Shaping a minibinder for a Pontibacter receiver domain

The target is a response regulator receiver domain-containing protein from Pontibacter. The binding site lies mainly along one helix near the start of the chain shown, together with neighbouring loops.

Target sequence: MNKLTNILLVDDDPIANYVNKTLLEKIDGVEQVTTAPNGKVALQLLEQQTSPNNTPDLILLDINMPVMNGIEFMQAYKELAIEGKETIKVIILTTSNHPRDLACFTDLPIAGFLNKPLTSGKISGLLDEHFPA

The starting design, a 94-residue minibinder: QKLTKREFYELVAEKFDKLPKEDDQDDFLATFNSIYQAPKEYLTIDDKIEVFEGLREKFPKNKLIREFFSLLIELLKIAKRNDNKDFHEEFARQ

The predicted pose of the binder on its target:
Amino acid sequence: MNKLTNILLVDDDPIANYVNKTLLEKIDGVEQVTTAPNGKVALQLLEQQTSPNNTPDLILLDINMPVMNGIEFMQAYKELAIEGKETIKVIILTTSNHPRDLACFTDLPIAGFLNKPLTSGKISGLLDEHFPA
Amino acid sequence: QKLTKREFYELVAEKFDKLPKEDDQDDFLATFNSIYQAPKEYLTIDDKIEVFEGLREKFPKNKLIREFFSLLIELLKIAKRNDNKDFHEEFARQ
């Protein structure tokens, strides 16, 4: 049973990253929340790992970002070869439940979606579903 | 719905004015975060800085609120400097 220890938070908005990181750091057992401002930096962080212990257990991914958006990130991530990748849960943070927005991820290796904003209640639901005790 | 700069200011001011004395940081941040999700996509960095500067002055006696908005302003100023320098090209050259 995988514990949630390391989180990678990918969002181009520094305020969103600050607020969400603050909330996530309150989860029991979380040791590190790393932020990336776009998909390219997120990929670079994943490629630079030298130990499976540094691989995130959870990636929270915004869709609309400059340089490399969330869809482009997931397309590149699908082909990425890193140790421990199969245990990583990728959850898309979205403002929309519109089927068109969600359909872009149909063939991509995501664990699910959460509607923004991230809240303590939604975090509890995420933990219950993806990181059960 | 898009909020104008004035409407965003007024909404945040109203919510923060109603915060109970006993709120914890989760409620404080969650309240702001629920409002902020819409404006982040269409207000400029400069618009956001101006709004947060006004909100900071709206609450002159509340140190926690003033520090919160000062932090948000600083985060935006850092992001603005990085955008101007083409962060990824500069990083790749090092």

The target helix offers a largely nonpolar surface, including P14, I15, Y18 and V19, with D13 at one end, K26 at the other and the K116 to T119 loop alongside. The binder faces it mainly with helices 2 and 4. All structures and binding effects here come from computation, so none should be taken as an experimental result. Each mutant is compared with its parent, the best design so far.

1. Which way does predicted binding move with L71->K and A79->M? Upward, and this mutant becomes the parent. Both helix 4 positions keep their target partners, K71 lying against Y18 and M79 against P14, while the binder's L72 gains a contact with Y18. Lysine's long carbon stem can stand in for leucine, and methionine may cover the proline ring better than alanine, but neither replacement can be credited separately.

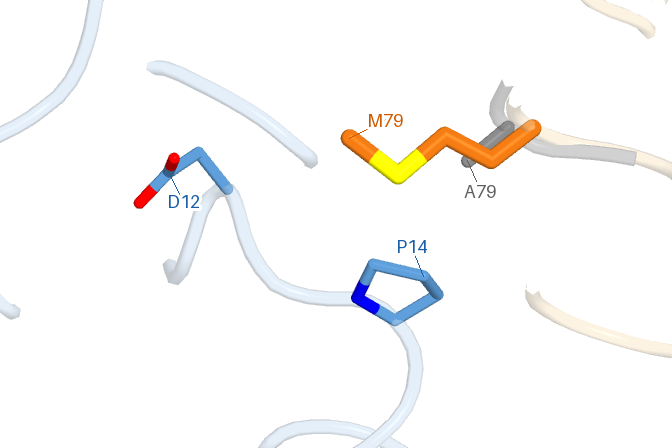
A79->M near target D12 and P14, with the old side chain in gray, the new one in orange and target residues in blue. Each close-up shows one of several predicted models, with close polar atoms joined by dashes; a bond that most other predictions lack is treated as absent in the text.

2. Is the F32->A mutant a predicted improvement over the parent? No, it's a big step backward. In the parent, F32 on helix 2 rests on the target's I15 and V19. With alanine there, the binder has no reliable placement. Since this is the only replacement, the ring appears to supply hydrophobic bulk that a methyl group cannot.

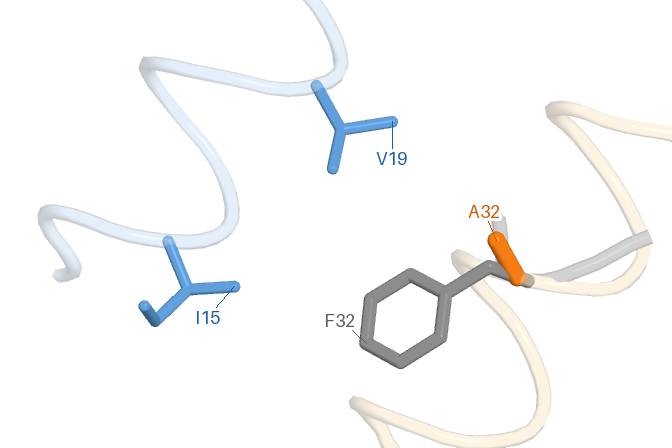
F32->A beside target I15 and V19.

3. Would the binder be expected to bind better or worse after K71->P and Q94->N? Much worse. P71 still touches the target's Y18, and loop position 94 has no lasting target contact in either form. The binder's L75 loses Y18, although its Q25 gains a hydrogen bond to target K26 and its N33 reaches P117. Proline lacks the backbone hydrogen a helix relies on, so a disturbed helix 4 is the likelier cause.

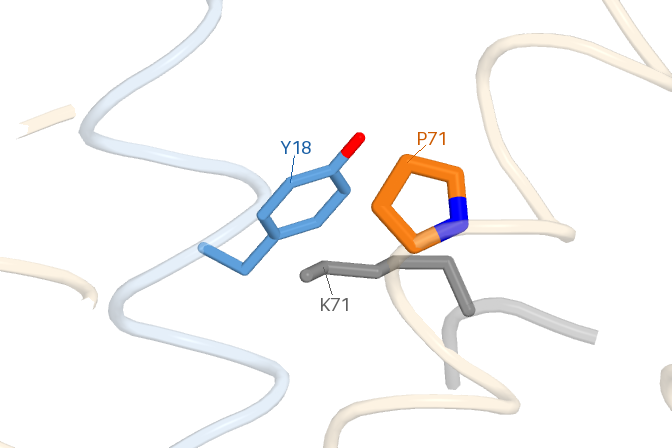
K71->P beside target Y18.

4. If the parent acquires K40->A and L76->I, where does modelled binding go? Downward, most likely. The binder's loop residue K40 forms salt bridges with target D11 and D62 and leans on D13, though it also sits near the like-charged K116. Alanine gives all of that up. On helix 4, I76 keeps leucine's contact with target I15, while the binder's Q37 trades packing on K116 for a hydrogen bond to N20. Lost charge pairing could explain the drop, as could isoleucine's different shape.

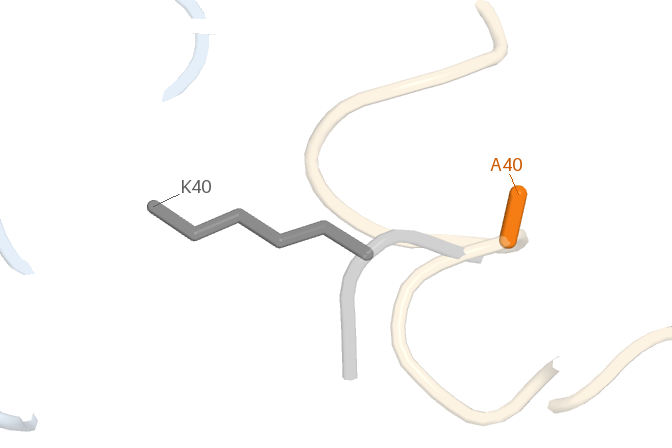
K40->A, with the old binder superimposed on the new pose and no target residue near enough to draw.

5. Which direction does computed binding take with A30->V and M79->E? Upward, and both replacements pass into the parent. A30 on helix 2 has no consistent partner, whereas valine reaches the target's L23 and T119. E79 keeps the contact with target P14. Elsewhere, the binder's N33 picks up P117 and its K40 lets go of D13 and D62. Valine's added nonpolar packing is a plausible source of the gain, though it is not tested alone.

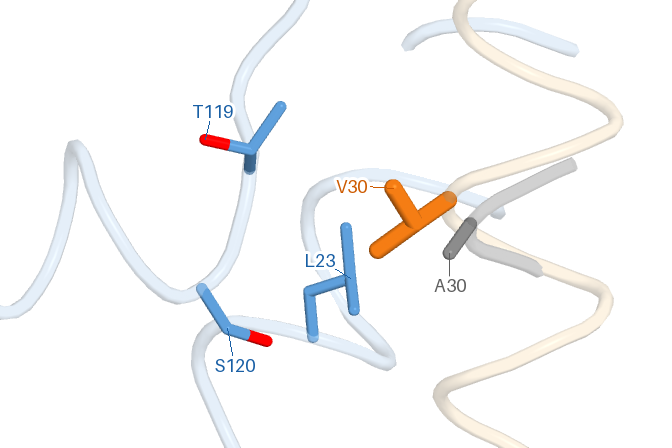
A30->V near target L23, T119 and S120.

6. Does the mutant with Q25->E and S34->I improve on the parent's predicted binding? No, it falls far behind, with no dependable bound arrangement. On the parent's helix 2, Q25 lies against target K26 and hydrogen-bonds to it, while S34 only grazes P117. Glutamate might seem to suit a lysine, and isoleucine a proline, so the contacts don't explain this loss.

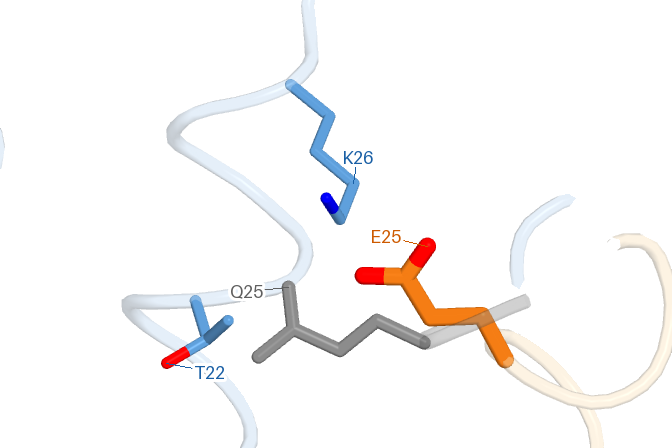
Q25->E near target T22 and K26, with the mutant superimposed on the parent's pose.

7. Is binding predicted to be better or worse after F32->H and L76->F? Far worse, apparently. The binder's F32 and L76 both meet target I15, from helices 2 and 4 respectively, and F32 also covers V19. The mutant cannot be placed with confidence. Histidine brings polarity into a greasy patch and phenylalanine may crowd it, so either could be responsible.

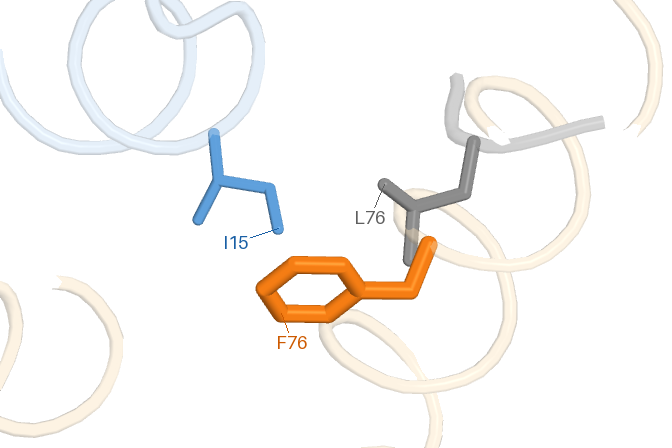
L76->F beside target I15.

8. Suppose the parent takes on D26->W and F68->Y: which way would binding move? Sharply downward, the prediction says, leaving no clear binding position. D26 on helix 2 forms a salt bridge with target K26, which a bulky, neutral tryptophan cannot keep. F68 on helix 4 sits against target Y18 and V19, where tyrosine's hydroxyl might be buried without a partner. The two possible costs cannot be separated here.

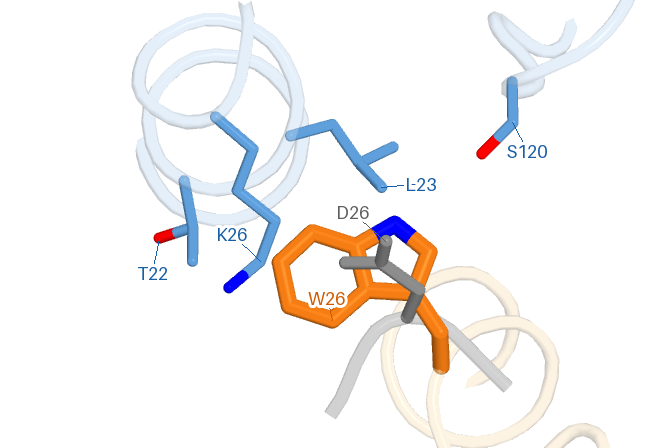
D26->W near target T22, L23, K26 and S120, with the mutant overlaid on the parent's pose.

9. Which way does modelled binding move with L72->I? Downward. This helix 4 position touches target I15 and Y18 with either side chain, but F52 on the binder's helix 3 loses its contact with I15. Isoleucine branches closer to the backbone than leucine, which may unsettle the surrounding packing even though the two are the same size.

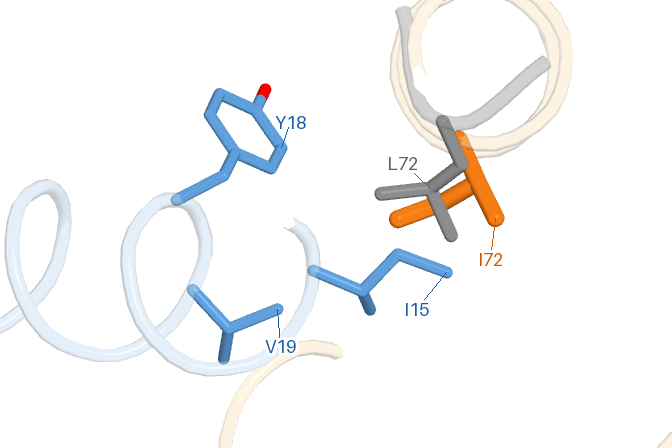
L72->I beside target I15, Y18 and V19.

10. Is the mutant carrying L29->A and L72->G expected to improve on the parent? No, it's a large setback, and no trustworthy complex emerges. In the parent, L29 on helix 2 spans target V19, T22 and L23, while L72 covers I15 and Y18. Shortening both probably strips hydrophobic packing from the two binding helices, and glycine may also loosen helix 4.

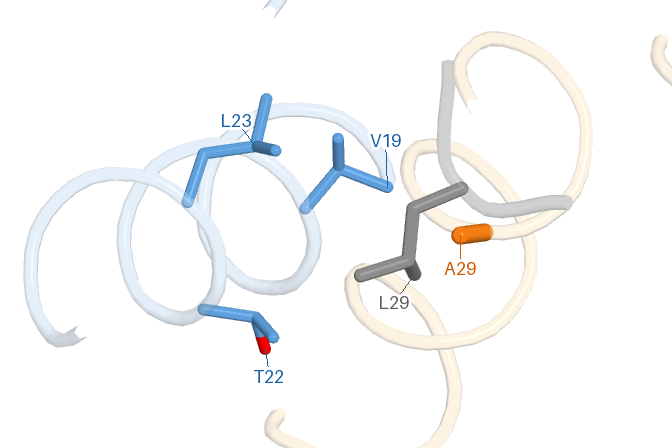
L29->A beside target V19, T22 and L23.

11. Would predicted binding be better or worse after F68->Y and L72->A? Much worse. These helix 4 neighbours share target Y18, with F68 also reaching V19 and L72 reaching I15. The mutant has no convincing placement. An added hydroxyl and a new cavity could each spoil this nonpolar fit, and their shares are unknown.

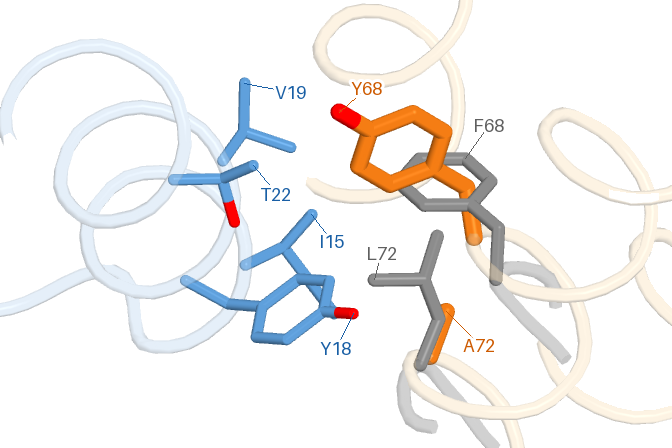
F68->Y and L72->A near target I15, Y18, V19 and T22.

12. If the parent picks up N33->M, where would binding be expected to go? Upward, most likely, and this mutant is the new parent. N33 on helix 2 touches target V19 and P117 and hydrogen-bonds to N20 and the backbone of L118. Methionine keeps only V19 and adds A16. The binder's F32 loses V19, its L75 loses P14, and its K40 is no longer near the positive K116. A flexible nonpolar chain seems to suit this spot better, perhaps because asparagine's hydrogen bonds barely repay the cost of shedding water.

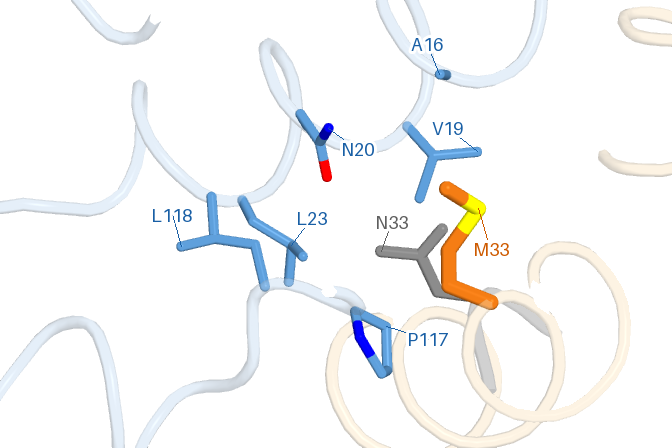
N33->M among target A16, V19, N20, L23, P117 and L118.

13. Which direction does predicted binding take with D26->S and F68->L? Steeply downward, with the binder's position left uncertain. In this parent, D26 lies against target L23 and K26, and F68 against Y18 and V19. Serine is shorter and uncharged, and leucine lacks the broad aromatic face, so both may cover the target helix less well.

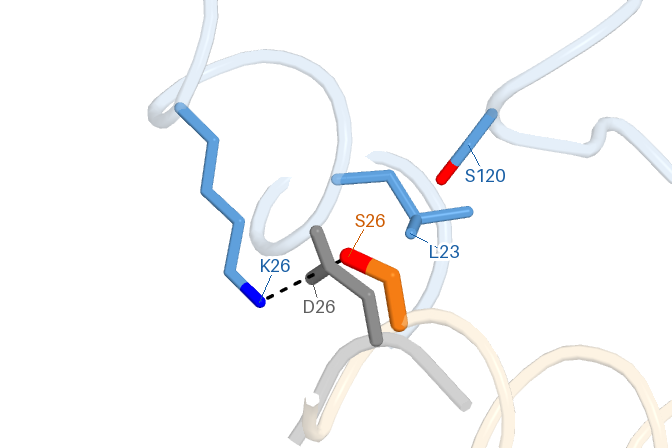
D26->S near target L23, K26 and S120.

14. Is the mutant with I35->V and V51->I a computed improvement in binding? No, it's a long step backward. Neither position, on binder helices 2 and 3 respectively, keeps a regular contact with the target before or after. The contacts offer no explanation, though altered packing within the binder is possible.

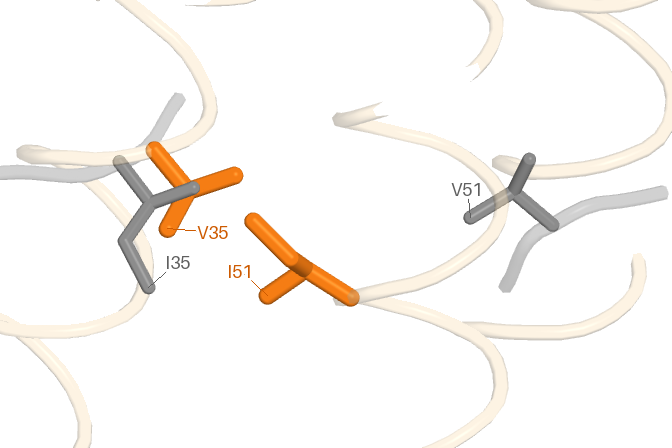
I35->V and V51->I, with no target residue near enough to draw.

15. Should we expect better or worse binding after L72->I and D86->A? Far worse. I72 still meets target I15 and Y18, and position 86 on helix 5 has no steady partner on the target either way. Yet the binder shifts: its D26 leaves K26 to touch T119 and hydrogen-bond to the backbone of S120 and G121, and its L29 loses V19 and T22. The new polar contacts apparently do not make up for the lost packing.

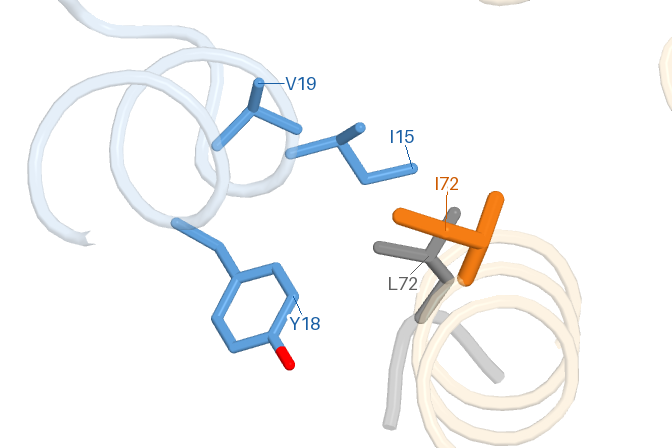
L72->I with target I15, Y18 and V19.

16. Were the parent to acquire V12->A and L72->I, which way would modelled binding move? A long way down. Position 12 on helix 1 has no sustained target contact in either form, and I72 keeps target I15 and Y18. The binder shifts again, its D26 moving from K26 to T119 and S120 and its L29 losing V19 and T22. The shared L72->I is a natural suspect, but its loss alone, in an earlier parent, is milder, so the accompanying replacements or M33 may contribute.

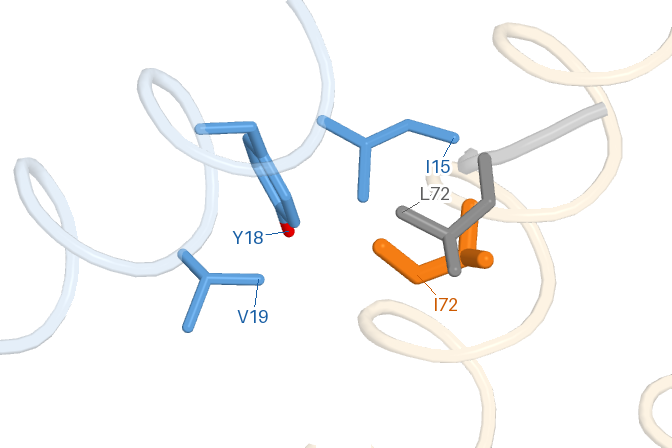
L72->I near target I15, Y18 and V19.

The best design overall is mutant 12, which is predicted to bind far better than the start. It carries A30->V, N33->M, L71->K and A79->E, the last by way of methionine.

Its sequence: QKLTKREFYELVAEKFDKLPKEDDQDDFLVTFMSIYQAPKEYLTIDDKIEVFEGLREKFPKNKLIREFFSKLIELLKIEKRNDNKDFHEEFARQ

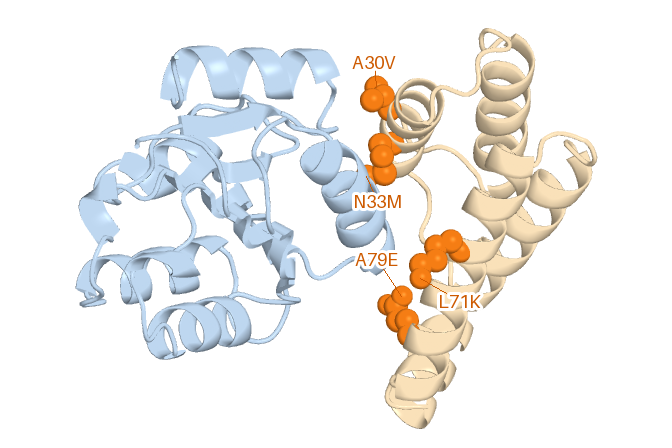
The whole final complex, with the target in pale blue, the binder in pale orange and side chains that differ from the start as orange spheres.

What does this target want from a binder? The predictions favor close nonpolar cover along its helix. The binder's F32, Y36, F52, L72 and L76 surround target I15, while F68, K71, L72 and L75 meet Y18. On helix 2, the preferred set is leucine at 29, valine at 30, phenylalanine at 32 and methionine at 33, covering the target from I15 to L23. Polar groups fit around this core, with binder Y36 hydrogen-bonding to D13, Q37 against K116 and P117, and D26 beside K26. Long charged side chains are accommodated at binder positions 71 and 79.

The predictions disfavor shrinking the binder's F32 to alanine or swapping its L72 for isoleucine. With less certainty, since the evidence comes from paired replacements, they also argue against proline in helix 4, trimming L29, and altering D26, F68 or L76. Even conservative replacements without a target contact can carry a large predicted cost.